The target was a probable Brix domain-containing ribosomal biogenesis protein from Thermoproteota; the sequence used may represent only one of its domains.

Target sequence: MGKTIVTTSHRPTPRTRSLLKDLVAIIPNSIRITRGKATLELLALEALDIGADRILVIRNWKGNPRYIDLYMVTPLSRGATKICTLILCGYKLTREGTKKNPARQPSALIIPVSTVVSAKIPEELMECLVQCLRAQVSSDEEICTEAENVLIVDVSERRSNVFEVSFRDCKGDRYGPVLRVCGAKMVSTGQG

The design under study was a 63-residue helical minibinder.

Starting binder sequence: MTQEEKDKASMRHSVKILRKYAPGLTREDYVKLFKEFFPPEIVDDLVDIFMAEDAIERALENN

Predicted structure:
């Protein structure tokens, strides 16, 4: 499985940089790369060099992180192909809520089957979220049986079409940032 | 839309997502899941219908 580059748009604010660090702490096999002046094309070349097949770009709007773009990179493409955008209508940085990131990056993020059903996540949002987080879906009784370094993704609807996404370990302790997602836009939905 | 129609639409949606992202779930897993939301006398039929509907949609999308 390829690495995920996590970076920002150009000229990120301090809060956007903080969210980037918090996300890298919880997304499996991810690394932080400082955007600087790099174009997306240069990031795609760097991805190929280090064995990354995904790029997440956190964009700010009016001083706050508001969008997370997912791009895929393959040896056959010469650039990054945009897959989707998650739309944030709220967030809490780790230091503002859970107060801790995991000691080491988890090997997997798992969404329980019960969460998929109870949260009633719109299909487009679910697809973009799973792809951005590289999450897996497993039946509730199979979670934490052999997985020693996993976080469970909790998703709940806080109000109409606003979904809160948070992370906990198998003991129930919470880690990382909290995201409030209110939409997703898939770019190439007809091609699958 | 009636509440029954809304509940069925929501479960169709969940089946589509689960079939894509948790393909290892068995029919028995779906029966247990559906029993939490629907009267037991219709559960087996609904599971069969919703899984068949999803399979047709996936076939049409993948051409």
């Amino acid at each position: 499985m390829g690495k995920t580059i996590v970076t920002t748009s150009h000229r990120p604010t301090p809060r956007t940089r903080s969210l980037l660090k918090d996300l890298v702490a919880i997304i499996p096999n991810s690394i932080r790369i400082t955007r600087g002046k790099a174009t997306l094309e240069l990031l795609a070349l760097e991805a190929l060099d280090i064995g990354a097949d995904r790029i997440l770009v956190i964009r700010n709007w009016k001083g706050n992180p508001r969008y997370i773009d997912l791009y895929m990179v393959t040896p056959l493409s010469r650039g990054a192909t945009k897959i989707c955008t998650l739309i944030l209508c709220g967030y809490k940085l780790t230091r503002e809520g859970t107060k801790k990131n995991p000691a080491r990056q988890p090997s997997a993020l798992i969404i329980p089957v019960s969460t998929v059903v109870s949260a009633k996540i719109p299909e487009e949002l679910m697809e973009c979220l799973v792809q951005c987080l590289r999450a897996q879906v497993s039946s509730d009784e199979e979670i934490c049986t052999e997985a020693e370094n996993v976080l469970i993704v909790d998703v709940s609807e806080r109000r109409s079409n606003v979904f809160e996404v948070s992370f906990r370990d198998c003991k129930g302790d919470r880690y990382g940032p909290v995201l409030r997602v209110c939409g997703a836009k898939m770019v190439s939905t007809g091609q699958g | 839309m009636t509440q029954e129609e809304k509940d069925k639409a929501s479960m169709r949606h969940s089946v589509k997502i689960l079939r894509k992202y948790a393909p290892g779930l068995t029919r028995e897993d779906y029966v247990k899941l559906f029993k939490e939301f629907f009267p037991p006398e219709i559960v087996d039929d609904l599971v069969d219908i919703f899984m068949a509907e999803d399979a047709i949609e996936r076939a049409l999308e993948n051409n």

The site on the target comprised two helical segments, one bearing Val113, Ser114, Val116, Val117 and Ser118, the other Glu123, Met126, Glu127 and Val130. Lys120, Ile121 and Pro122 lay in the loop between them, with Val137 on a strand and Ser139 in a further loop. All structures and binding outcomes described here were computed predictions, not measurements.

Each mutant was made from, and compared with, the working design, meaning the best binder up to that point. Substitutions always refer to the binder.

## Mutant 1: Ser14→Lys and Leu18→Phe

In predicted binding, the Ser14→Lys, Leu18→Phe mutant was severely impaired. Both positions lay on the binder's first helix, where Ser14 had rested against target Val117 and Leu18 against target Val113 and Val116. The mutant could not be placed on the target with confidence. A long, charged lysine might be unwelcome beside a valine, and a rigid ring might not fit where leucine had, but this pair could not distinguish the two effects. Neither substitution was kept.

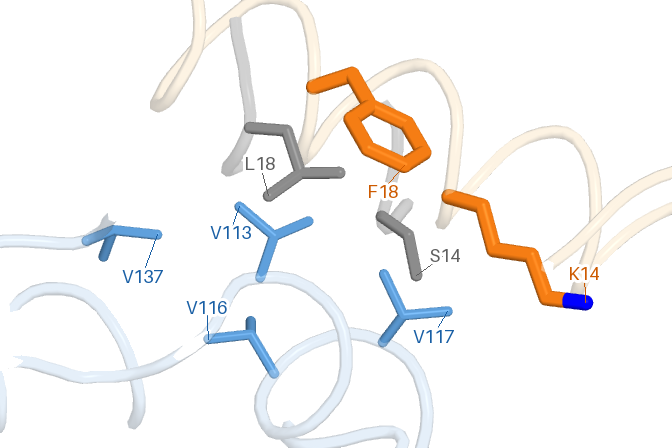
Ser14→Lys and Leu18→Phe near target Val113, Val116, Val117 and Val137, with old side chains in gray, new ones in orange and target residues in blue. In every panel, a dashed line is a polar contact in that particular model; the text goes by what most predictions agree on, which may be fewer bonds.

## Mutant 2: Lys16→Tyr and Lys20→His

Lys16→Tyr with Lys20→His greatly weakened modelled binding. The two lysines, a turn apart on the first helix, had formed salt bridges with the target, Lys16 to Glu123 and Lys20 to Glu127. No reliable complex emerged once they were replaced. Tyrosine is uncharged and histidine mostly so at neutral pH, so the binder had probably lost its electrostatic match to these glutamates. The starting design was retained.

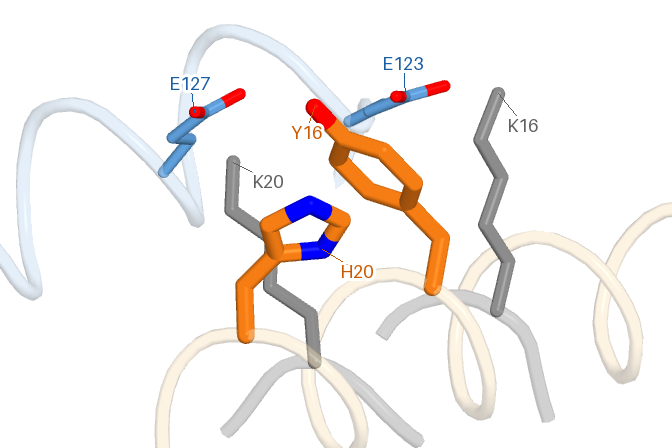
Lys16→Tyr and Lys20→His beside target Glu123 and Glu127.

## Mutant 3: Lys16→Asn

The binder with Lys16→Asn was a weaker predicted hit than the working design. Lys16 had packed against target Glu123 as well as pairing with its charge, whereas the asparagine mutant had no well-defined bound position. Asparagine is polar but short and neutral, and presumably supplied neither the reach nor the attraction of lysine. The substitution was discarded.

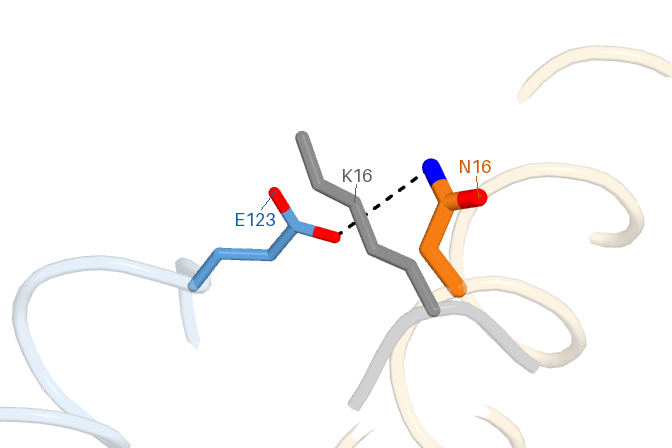
Lys16→Asn beside target Glu123.

## Mutant 4: Lys20→Arg

Computed binding of the Lys20→Arg mutant was essentially unchanged. Lys20 had formed a salt bridge with target Glu127; arginine, with its broader charged group, bridged both Glu123 and Glu127. Binder His13 also gained packing against target Lys120. These additions brought no clear benefit, suggesting that either positive side chain served adequately here. Lysine stayed in the working design.

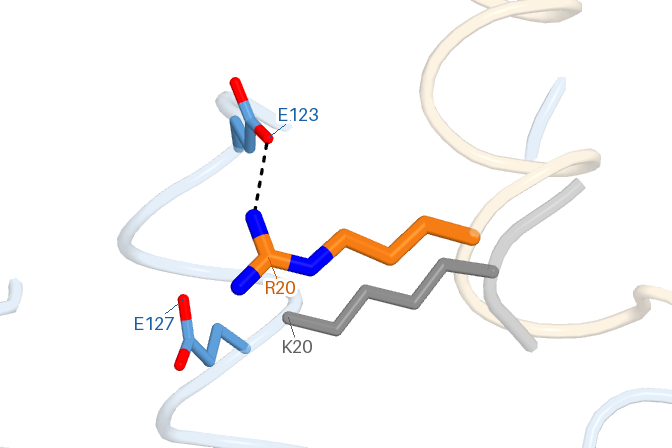
Lys20→Arg with target Glu123 and Glu127.

## Mutant 5: Leu25→Val

Leu25→Val reduced predicted binding to the target. Leu25 sat in the loop after the binder's first helix and packed against target Val113. With valine in its place, the model left the binder's position uncertain. Valine is also hydrophobic but is one carbon shorter and branches nearer the backbone, so it may have been unable to reach the same surface. Leucine was retained.

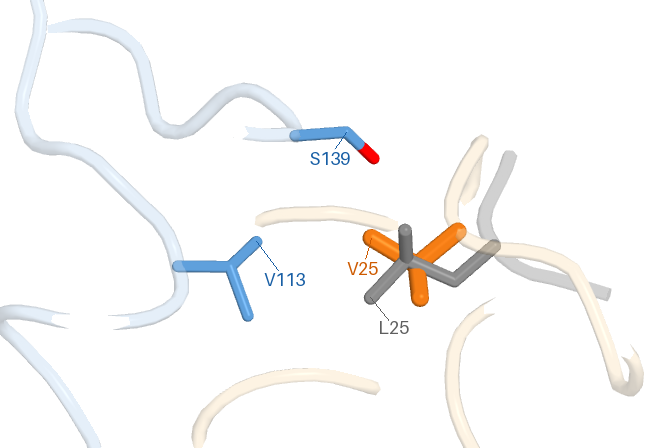
Leu25→Val near target Val113 and Ser139.

## Mutant 6: Leu18→Tyr and Phe37→Leu

The binder with Leu18→Tyr and Phe37→Leu was predicted to be a far weaker hit than the working design. Leu18 had contacted target Val113 and Val116, while Phe37, on the second helix, had covered target Val117. No dependable binding arrangement was found. Tyrosine added bulk and a hydroxyl to a nonpolar contact, and leucine offered less surface than phenylalanine. Either could have disturbed packing on the valines, and both were dropped.

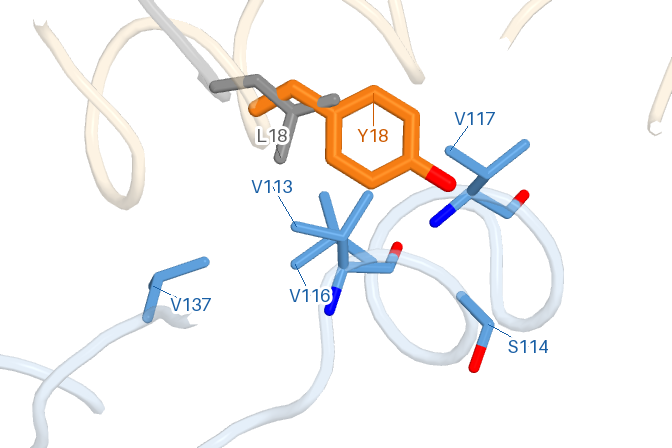
Leu18→Tyr, with the mutant laid onto the earlier design's pose, near target Val113, Ser114, Val116, Val117 and Val137.

## Mutant 7: Leu18→Ala

In modelled binding, the Leu18→Ala mutant was strongly impaired. Where leucine had packed against target Val113 and Val116, only a methyl group remained, and the complex could no longer be modelled convincingly. Alanine favors helices, so lost hydrophobic packing seemed a likelier cause than a disrupted helix. This single substitution showed that position 18 mattered on its own, and it was not kept.

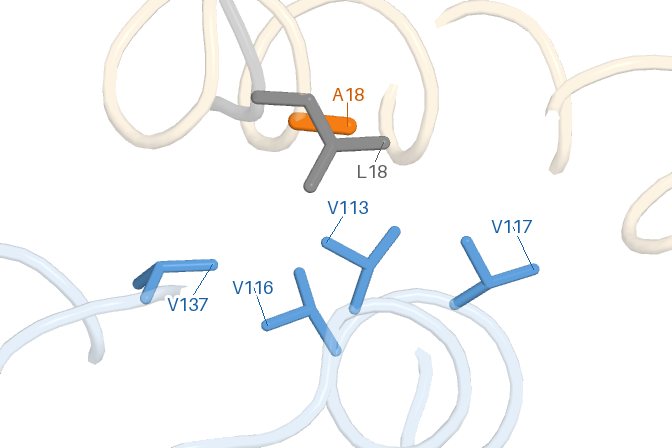
Leu18→Ala near target Val113, Val116, Val117 and Val137.

## Mutant 8: Ser14→Leu and Lys16→Arg

Ser14→Leu with Lys16→Arg did not appreciably move predicted binding. Leu14 packed against target Val116 in addition to the Val117 that serine had touched. Arg16, however, only grazed target Glu123, and the salt bridge was gone. Elsewhere, binder Ile17 gained contact with target Glu123, and binder Phe37 with target Ser118.

Added packing may have offset the lost bridge, or both substitutions may have been nearly neutral, with arginine still supplying a positive charge near the glutamate. The working design remained as it was.

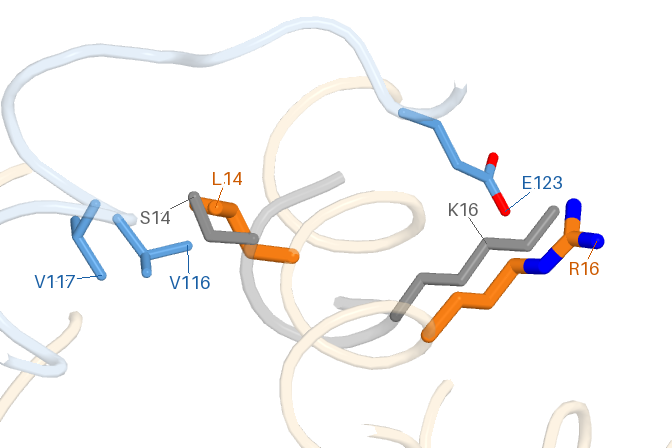
Ser14→Leu and Lys16→Arg with target Val116, Val117 and Glu123.

## Mutant 9: Leu18→Trp and Tyr21→Trp

The binder with Leu18→Trp and Tyr21→Trp was a much weaker computed hit than the working design. Tyr21, at the end of the first helix, had packed against target Glu127, Val130 and Val137, and Leu18 against target Val113 and Val116. The mutant had no trustworthy placement. Two large indole rings about a turn apart probably crowded the interface, although the result did not show whether tryptophan at position 21 alone would have been tolerated. Neither was carried forward.

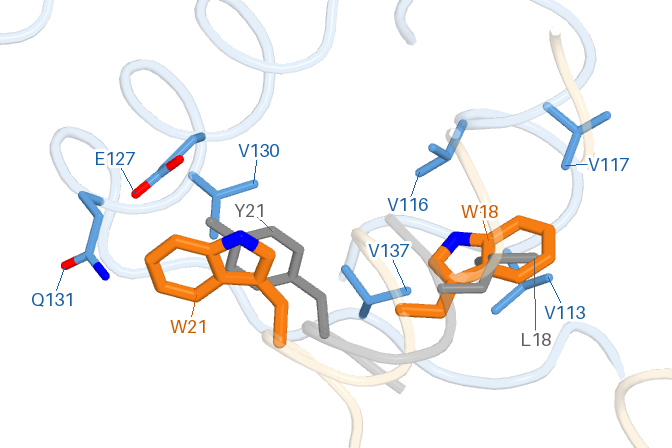
Leu18→Trp and Tyr21→Trp near target Val113, Val116, Val117, Glu127, Val130 and Val137.

## Mutant 10: Lys16→Glu

Predicted binding of the Lys16→Glu mutant was severely impaired. The substitution put a negative charge where lysine had paired with target Glu123, and the model did not settle on a bound arrangement. Repulsion between the glutamates was the likely cause. The series at position 16 was consistent with this: positive arginine had been tolerated alongside Leu14, neutral asparagine was unfavorable, and glutamate was worse still. Lysine was retained.

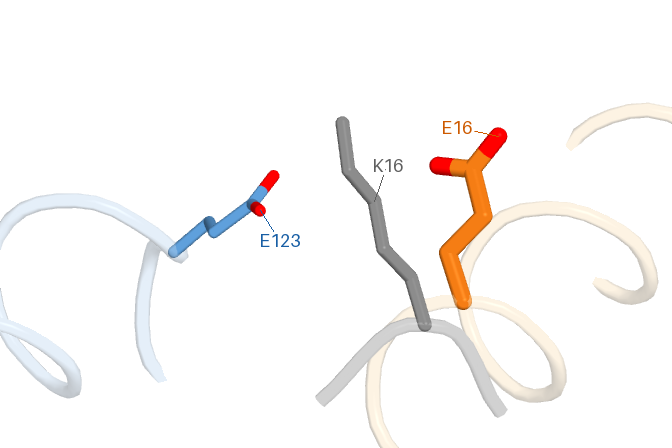
Lys16→Glu beside target Glu123.

## Mutant 11: Ile17→Leu

Ile17→Leu improved modelled binding to the target. Ile17, on the first helix, had packed against target Val116 and Met126, one from each helical segment of the site. Leucine kept both contacts and added one with target Glu123. The two side chains are isomers, so the gain probably reflected shape: leucine branches farther from the backbone and is also more readily accommodated in a helix. This mutant became the working design.

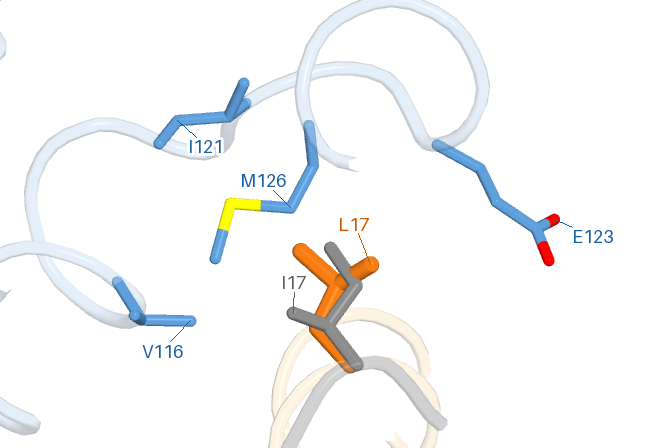
Ile17→Leu among target Val116, Ile121, Glu123 and Met126.

## Mutant 12: Ser10→Ala and Leu17→Ile

The binder with Ser10→Ala and Leu17→Ile was a weaker predicted hit than the new working design. On the first helix, Ala10 packed against target Lys120, which serine had by then only brushed. Ile17 retained target Val116 and Met126 but lost Glu123. Binder Asp29 also ceased to lie close to the like-charged target Glu141, which would ordinarily be helpful.

Because the pair reversed the preceding gain, the return to isoleucine was the more plausible cause, though alanine was not tested alone. Ser10 and Leu17 were kept.

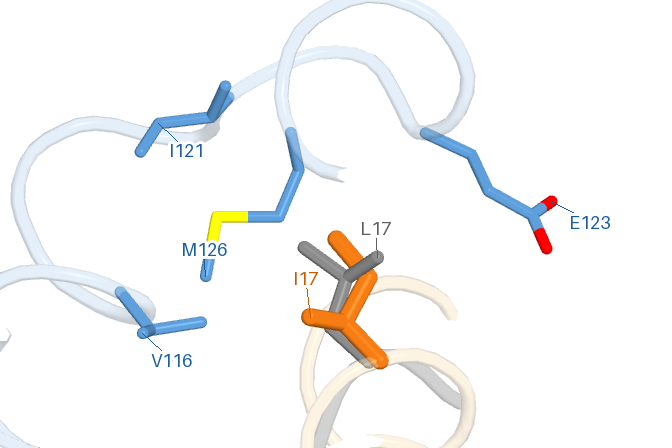
Leu17→Ile among target Val116, Ile121, Glu123 and Met126.

## Mutant 13: Tyr21→Phe and Arg58→Gln

In computed binding, the Tyr21→Phe, Arg58→Gln mutant was improved. Phe21 packed against the same target residues as tyrosine had in the working design: Met126, Glu127, Val130 and Val137. Position 58, on the third helix, made no lasting contact with the target in either form. Binder Lys20 gained a salt bridge with target Glu123.

Removing the hydroxyl may have suited the largely nonpolar surroundings of the ring, but an indirect effect of Gln58 could not be excluded. Both substitutions entered the working design.

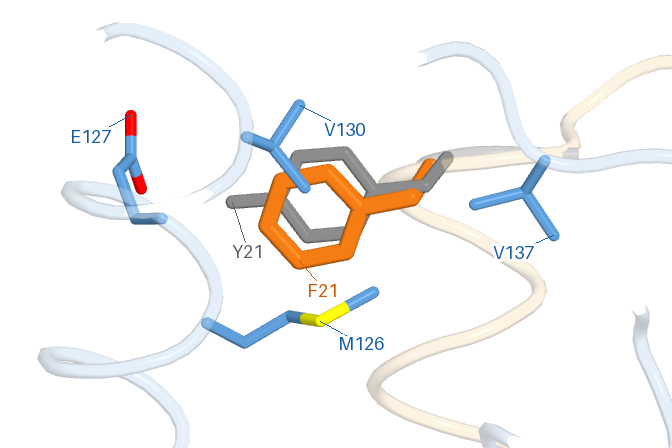
Tyr21→Phe with target Met126, Glu127, Val130 and Val137.

## Mutant 14: Leu18→Phe

Leu18→Phe, now made alone, sharply reduced predicted binding. Leucine had still been packing against target Val113 and Val116, and its replacement left no credible bound model. Phenylalanine is strongly hydrophobic, so nonpolar character was evidently insufficient. Together with the alanine result, this suggested a space closely matched to leucine, underfilled by a small side chain and crowded by a ring. The substitution was rejected.

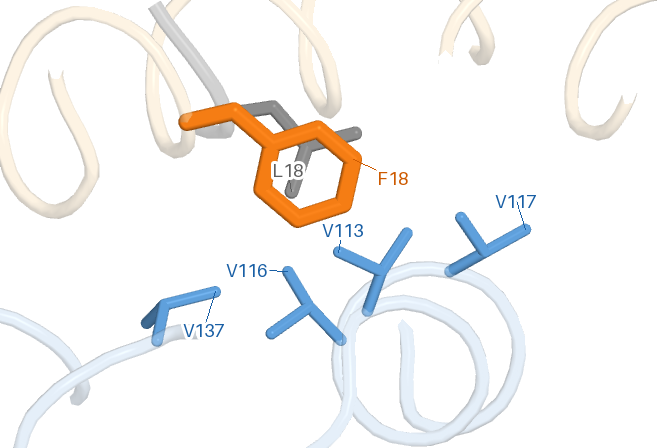
Leu18→Phe near target Val113, Val116, Val117 and Val137.

## Mutant 15: Leu18→Ser and Ala22→Gln

The binder with Leu18→Ser and Ala22→Gln was predicted to be a far weaker hit than the working design. Ala22, in the loop just past the first helix, had packed against target Val137, and Leu18 against target Val113 and Val116. The mutant's position on the target was unresolved. Both substitutions placed polar groups against valines, but shortening residue 18 had already proved costly alone, so little could be concluded about glutamine. Neither was kept.

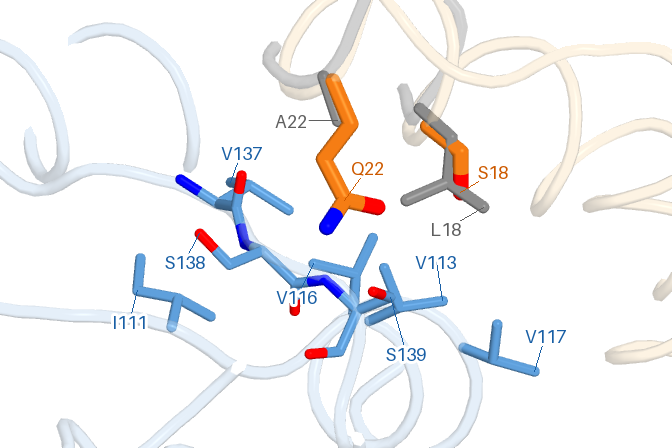
Leu18→Ser and Ala22→Gln, with the mutant laid onto the earlier design's pose, near target Val113, Val116, Val117 and Val137.

## Mutant 16: Leu46→Lys

Modelled binding of the Leu46→Lys mutant was greatly improved. Position 46 lay on the third helix, and neither side chain contacted the target consistently. The differences appeared elsewhere. On the second helix, binder Leu33 gained packing against target Val113 and Ser114, and binder Phe34 against target Val117, while binder Leu17 lost its contact with target Met126.

Lysine may have altered how the binder's helices sat together, bringing the second one more fully onto the target, but the contacts did not establish a mechanism. The substitution was adopted.

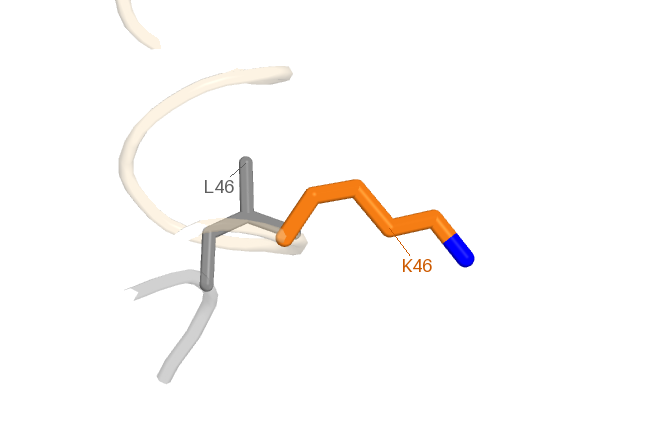
Leu46→Lys, with no target residue close enough to be drawn.

## The final design and the target's preferences

Mutant 16 was the best design overall, carrying Ile17→Leu, Tyr21→Phe, Leu46→Lys and Arg58→Gln. Its predicted binding was far better than that of the starting design, and its interface was modelled with confidence.

Final binder sequence: MTQEEKDKASMRHSVKLLRKFAPGLTREDYVKLFKEFFPPEIVDDKVDIFMAEDAIEQALENN

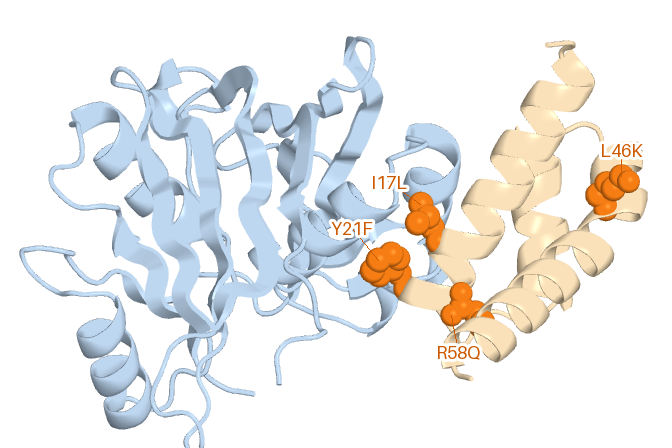
The final complex, with the target in pale blue, the binder in pale orange and side chains that differ from the start as orange spheres.

The predictions favored closely fitted hydrophobic packing on the target's valines. Binder position 18 called for leucine against Val113 and Val116. Leucine was also preferred to isoleucine at position 17 and to valine at position 25. Binder Phe21 covered target Met126, Glu127, Val130 and Val137, although its advantage over tyrosine was never isolated. Binder Ser14, Leu33, Phe34, Phe37 and Phe38 surrounded target Val117, Ala22 lay against target Val137, and His13 hydrogen-bonded to the backbone of target Ile121.

Opposite target Glu123 and Glu127, the predictions favored positive side chains: lysine at binder position 16, and lysine or arginine at 20. Away from the interface, they favored lysine over leucine at position 46. They argued against small or aromatic residues at position 18, a shorter side chain at 25, and neutral or, especially, acidic residues at 16.